Q: The target is a MazF family toxin from Veillonellaceae: MNNWEIWWANVKFEDCEQVECRPVLVVDQRISYILSFKITSHSARKRYFGEYEIVQWQAAGLEKPSVVRLSKRLELQESDFVGRMGSLSDSDIMAIRSLLSFYNIE

The starting minibinder is: MSARERRFRRRAKELVRELARLNPEKAARLGRAFEAAFRAVAAGRAPTREQLDEVKYAVALYFRANPGTSEEKLDELKEVYRYLKRERRRR

The two are predicted to dock like this:
Amino acid sequence: MNNWEIWWANVKFEDCEQVECRPVLVVDQRISYILSFKITSHSARKRYFGEYEIVQWQAAGLEKPSVVRLSKRLELQESDFVGRMGSLSDSDIMAIRSLLSFYNIE
Amino acid sequence: MSARERRFRRRAKELVRELARLNPEKAARLGRAFEAAFRAVAAGRAPTREQLDEVKYAVALYFRANPGTSEEKLDELKEVYRYLKRERRRR
Repeated sequence: MNNWEIWWANVKFEDCEQVECRPVLVVDQRISYILSFKITSHSARKRYFGEYEIVQWQAAGLEKPSVVRLSKRLELQESDFVGRMGSLSDSDIMAIRSLLSFYNIE
Repeated sequence: MSARERRFRRRAKELVRELARLNPEKAARLGRAFEAAFRAVAAGRAPTREQLDEVKYAVALYFRANPGTSEEKLDELKEVYRYLKRERRRR
């Protein structure tokens, strides 16, 4: 597992013990958790704070146009990851890194 | 206009000019985003959330189109953004 990869992962619902298996973006492998963000297949036309539309989604292993929900931070464990889907292209990585750097200011 | 406001507005224009060397289209979008926010400040108003979001997205679009752009350049752009964010918070 490397940073900027897309994986199927088990993500716990906030209000119950059930989990959903969904695509996530791996961003930073820290000592106690793996910083990740949810990916959804919605085509987001809105420029809402915290959403980034992946341009090269097919090259990254996604089946549909997808967005990264940068406002939906996940702290996952290695055991939560089910299987690798692919990795982001460099251009999408650089856009996301730029957006994430602004969130540290806010 | 205050001296601090004048300094940051000039710095934003300098940064946009530097970025335009490699990508004039994306740099022009960023320039328009900065100018919209600085016009609000110059008129005594806070920049809107939408104006600040446009600055962030214009930067992200530039880095997407030009992935070799240095992290130092990003830091310089963030300093201008931080000034505009602070101006919004004051109102």

All structures and binding outcomes here are predicted by a model rather than measured.

How does the binder swap P67W fare?

A: It ranks far lower than the start, which remains the baseline. The binder's P67 sits in a loop and rests against target M94. With tryptophan there, the complex cannot be modelled reliably, perhaps because the loop needs proline's rigidity or lacks room for a large ring.

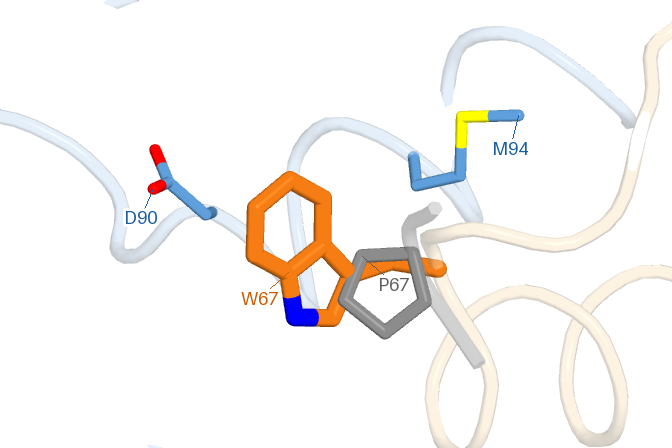
P67W near target D90 and M94, with the old side chain gray, the new one orange and the target's residues blue. Dashes in these pictures mark polar contacts in a single prediction; the text goes by what most predictions agree on, which may be fewer bonds.

Q: What about D53F+V59L, in the binder's helix 3?

A: The calculation strongly disfavors this mutant. In the baseline, D53 grazes target F49 and V59 lies against target F102. Both swaps add bulk, one also removes a charge, and no dependable binding arrangement emerges. Either or both could be responsible.

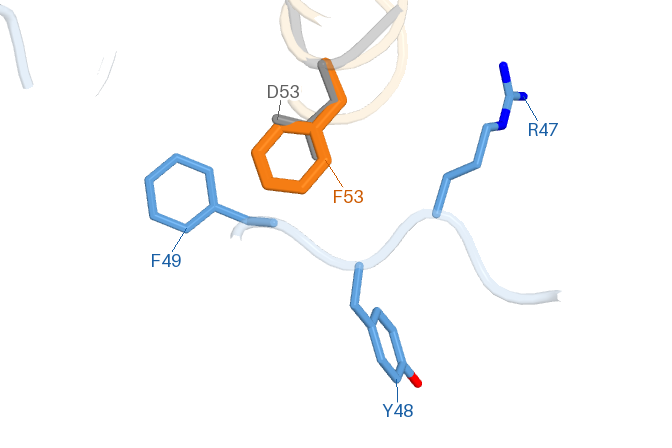
D53F laid onto the earlier design's pose, beside target R47, Y48 and F49.

Q: And P67F?

A: It ranks worse. Proline's contact with target M94 gives way to an uncertain placement of the binder. Both aromatic replacements lose ground, suggesting that a compact, rigid residue suits this loop.

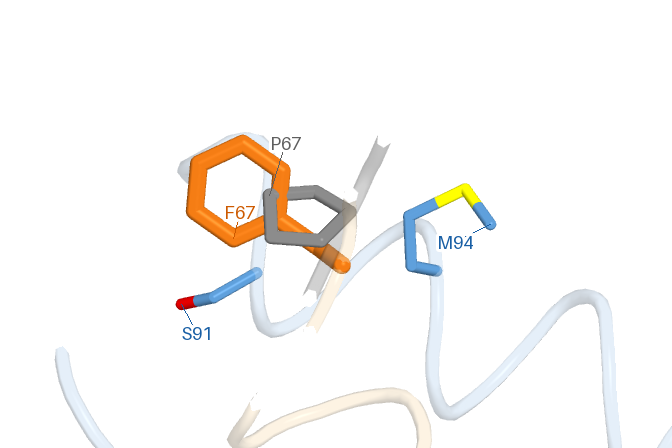
P67F with target S91 and M94.

Q: What does Y57E do?

A: It makes a much poorer predicted binder. Y57, in helix 3, hydrogen-bonds to the backbone of target E51 and leans on target L99, whereas the mutant has no reliable fit. Glutamate probably offers too little nonpolar surface, and it may bring negative charge near the target's E51.

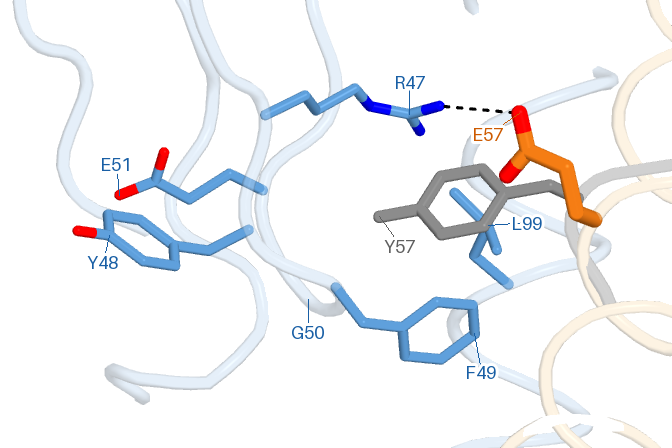
Y57E among target Y48, F49, E51 and L99.

Q: How does D53L compare?

A: It ranks lower. Aspartate only brushes target F49, yet with leucine the binder's position becomes doubtful. So faint a contact does not explain the loss.

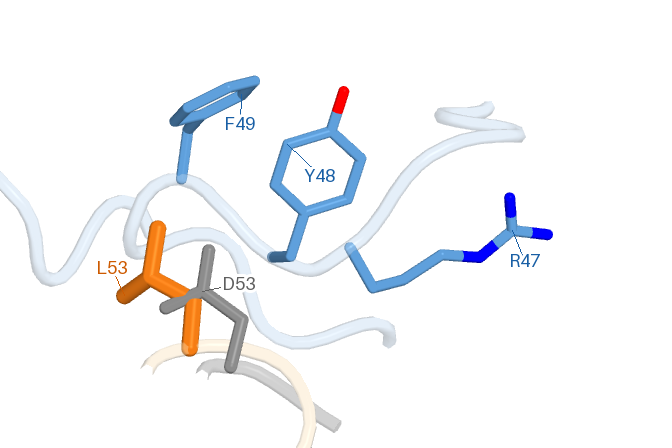
D53L beside target R47, Y48 and F49.

Q: What happens with D75E, in the binder's helix 4?

A: It ranks higher and becomes the baseline. Neither side chain keeps a consistent contact with the target, so the contacts offer no explanation. Glutamate retains the charge and generally suits helices better than aspartate, which may steady helix 4.

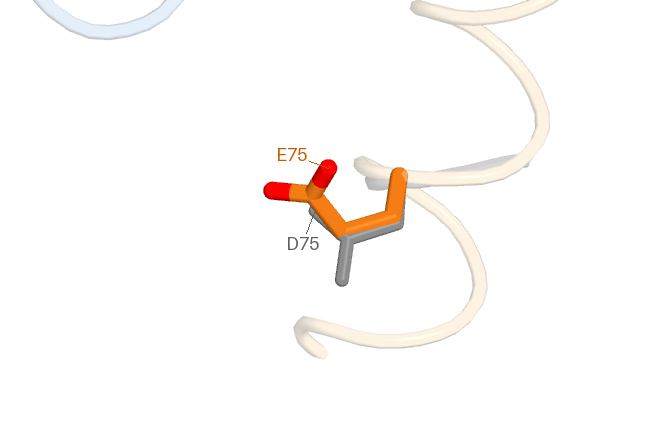
D75E, with no target residue close enough to be drawn.

Q: With E75 in place, how does L74F do?

A: It ranks far worse. L74, also in helix 4, lightly touches target S98, S101 and F102. The mutant cannot be placed with confidence, possibly because a rigid ring fits poorly against this target helix.

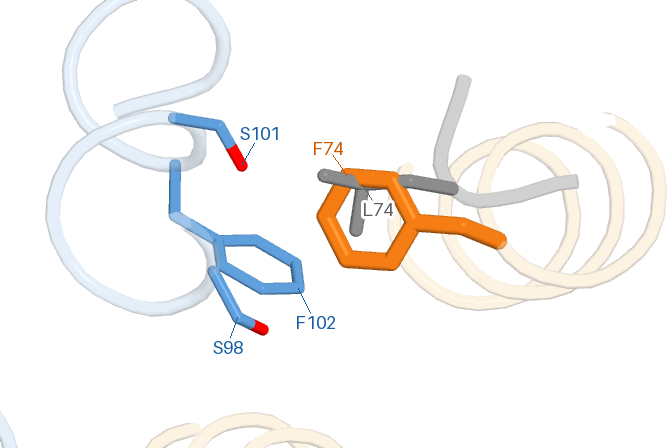
L74F facing target S98, S101 and F102.

Q: And L74K?

A: This swap is heavily disfavored by the calculation too. Leucine's light contacts again give way to an uncertain complex. Since neither a ring nor a charge serves here, the position seems to prefer a medium-sized aliphatic side chain.

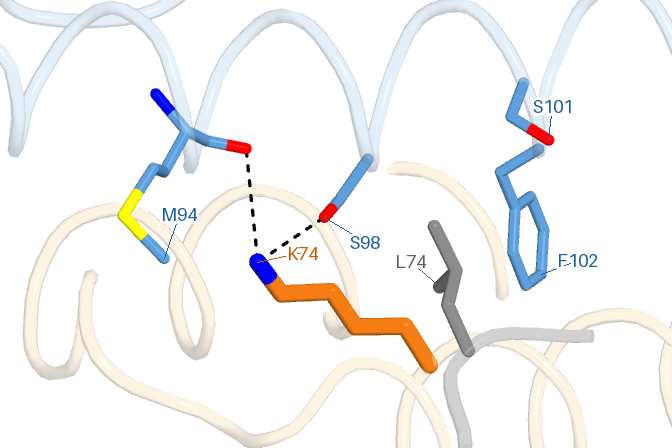
L74K near target M94, S98, S101 and F102.

Q: What comes of D53L+E54T?

A: The pair gives a poorer predicted binder. In the current baseline, helix 3 sets D53 against target Y48, with E54 just reaching the same ring. Removing both acids leaves no trustworthy arrangement. D53L loses ground alone as well, but the effect of E54T is not isolated.

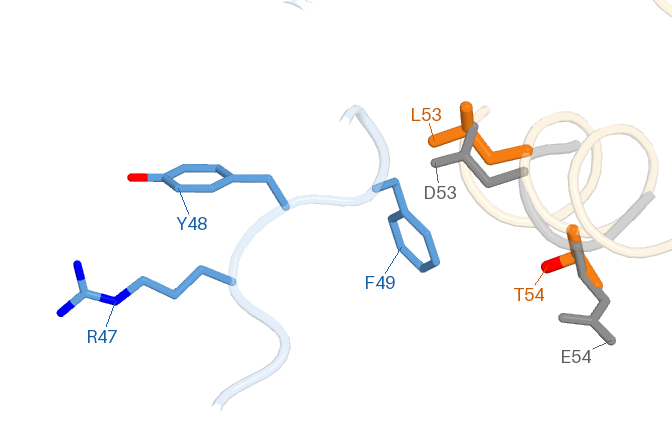
D53L+E54T beside target R47, Y48 and F49.

Q: Where does Y57W rank?

A: It ranks far higher and is carried into the baseline. In the design carrying only D75E, Y57 lies against the target's loop residues R47 and Y48. W57 keeps the contact with target Y48 and also reaches F49, E51, Y52 and L99. Its broader ring system probably bridges the target's loop, strand and helix more fully, which also fits the large loss with glutamate.

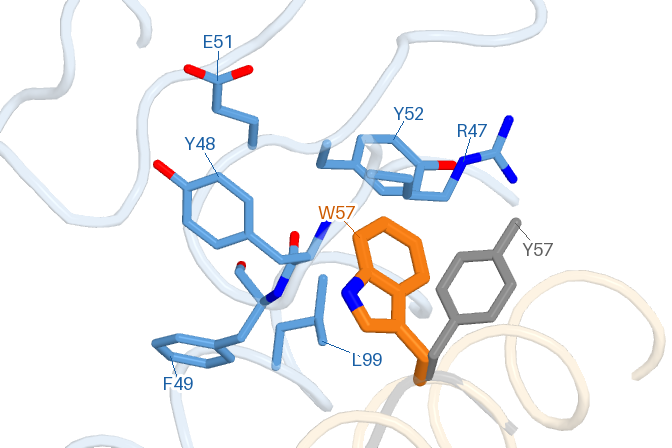
Y57W among target R47, Y48, F49, E51, Y52 and L99.

Q: What about K85L, in helix 4?

A: The calculation favors it, so it joins the baseline. K85 forms a salt bridge with target E106, while L85 only skims target I105 and E106. Elsewhere, the binder's K78 gains a hydrogen bond to target S101. Helix 4 may settle in a way that outweighs the lost charge pair.

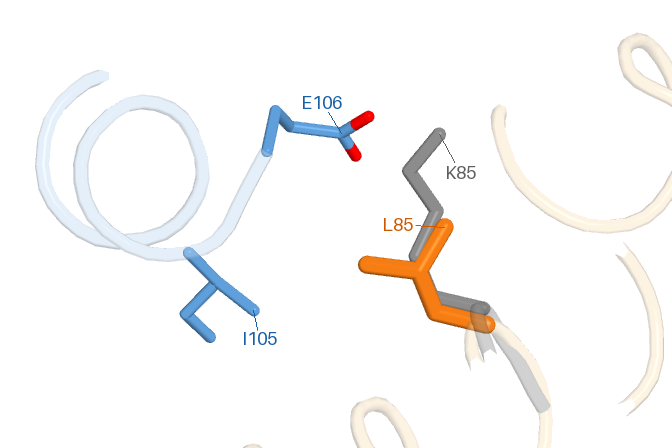
K85L next to target I105 and E106.

Q: And L85F+R89K, on the same helix?

A: The ranking is about unchanged, and the baseline keeps L85 and R89. Both lightly touch target I105 and E106. F85 sits more fully against target E106, but K89 has no lasting contact, and binder K78 loses its hydrogen bond to target S101. These effects may cancel.

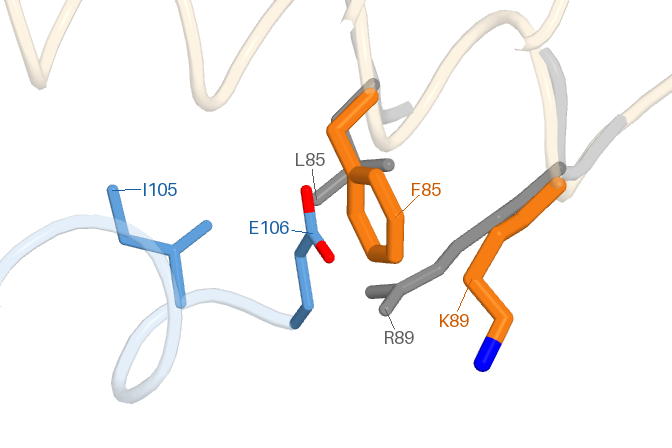
L85F+R89K with target I105 and E106.

Q: How does A60K+L74F fare?

A: It ranks much lower. The baseline tucks A60, in helix 3, against target A95 and L99, and rests L74 on target S98. The mutant has no reliable placement. A long, charged lysine could crowd that nonpolar spot, but L74F alone is already strongly disfavored, so the cost of A60K is unknown.

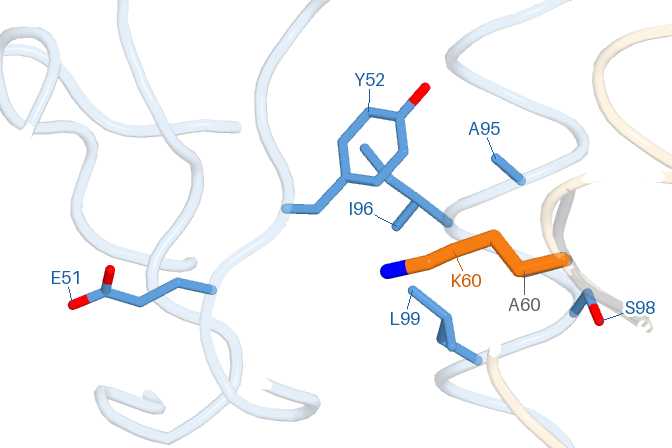
A60K laid onto the earlier design's pose, near target Y52, A95 and L99.

Q: What does R11E change?

A: It ranks about level with the baseline and is not kept. Neither residue at this helix 1 position holds a contact with the target, which may be why reversing the charge matters little.

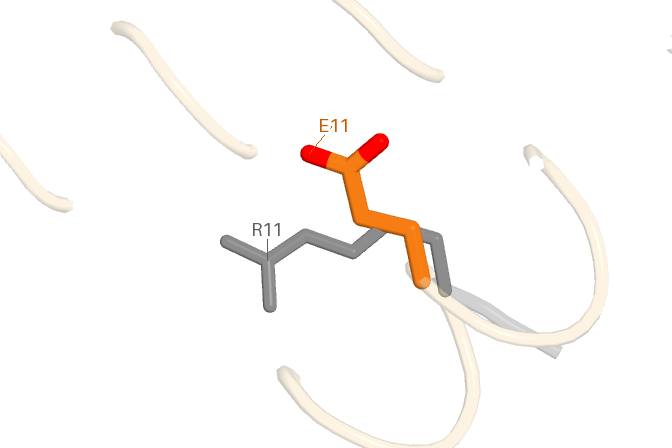
R11E, with no target residue near enough to show.

Q: What about R29E+K56M?

A: This mutant is a better predicted binder and becomes the baseline. R29, in helix 2, puts a positive charge near target R47. E29 removes that likely repulsion without forming a stable contact of its own.

In helix 3, K56 touches target F49 and F102 and forms a salt bridge with target E106. M56 instead nestles against target L99, F102 and Y103, a hydrophobic patch suited to a flexible, nonpolar chain. Binder R49 now pairs with target E106, and binder P67 gains contact with target D90. Neither swap can be credited alone.

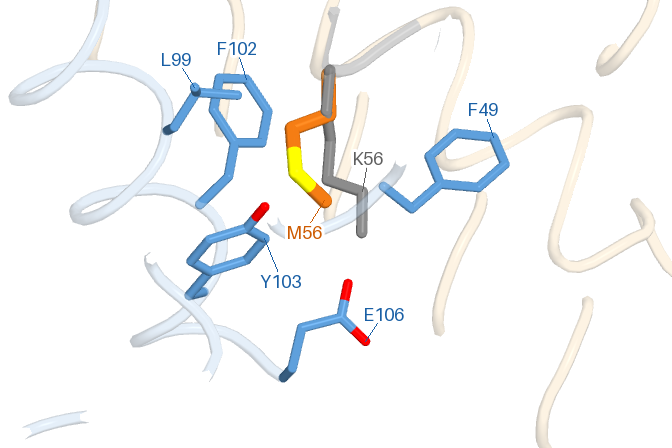
K56M among target F49, L99, F102, Y103 and E106.

Q: And D53W?

A: It ranks worse, so D53 stays. Aspartate grazes target F49, whereas tryptophan lies against target Y48. The salt bridge between binder R49 and target E106 disappears, which may cost more than the new contact provides.

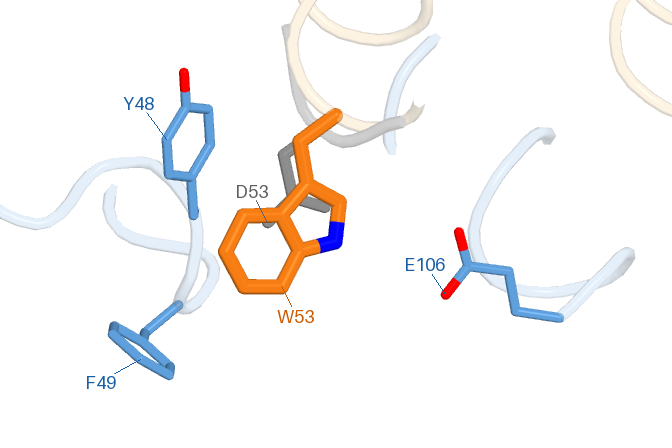
D53W near target Y48, F49 and E106.

Q: Which design ranks highest overall?

A: The one carrying R29E+K56M+Y57W+D75E+K85L. It ranks far better than the start, and its interface is predicted with confidence.

Its sequence is: MSARERRFRRRAKELVRELARLNPEKAAELGRAFEAAFRAVAAGRAPTREQLDEVMWAVALYFRANPGTSEEKLEELKEVYRYLLRERRRR

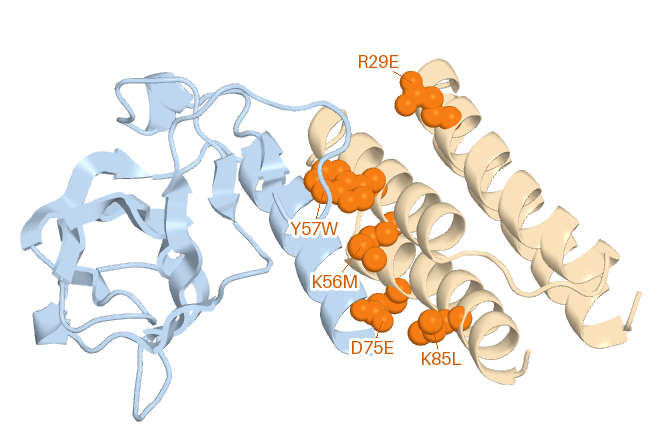
The whole final complex, with the target pale blue, the binder pale orange and the side chains that differ from the start as orange spheres.

Q: What does this target want from a binder?

A: The predictions favor nonpolar packing from the binder's helices 3 and 4, especially around target L99 and F102. The clearest single gain is a broad aromatic at binder position 57, spanning target E51, Y52 and L99. Nearby, flexible M56 covers target L99, F102 and Y103, V59 meets target F102, and small A60 fits against target A95 and L99, though none of these three is tested alone. Proline suits binder position 67 beside target M94, and leucine suits positions 74 and 85. Glutamate is favored at position 75, apparently indirectly.

Polar contacts border this core in the model. Binder R49 and E71 form salt bridges with target E106 and R97, respectively. Binder K78 hydrogen-bonds to target S101, and binder Y81 and R89 to target E106.

The predictions disfavor aromatics at binder position 67, phenylalanine or lysine at 74, glutamate at 57, and hydrophobic replacements for D53, even with target rings nearby. Positive charge close to target R47 may also be worth avoiding.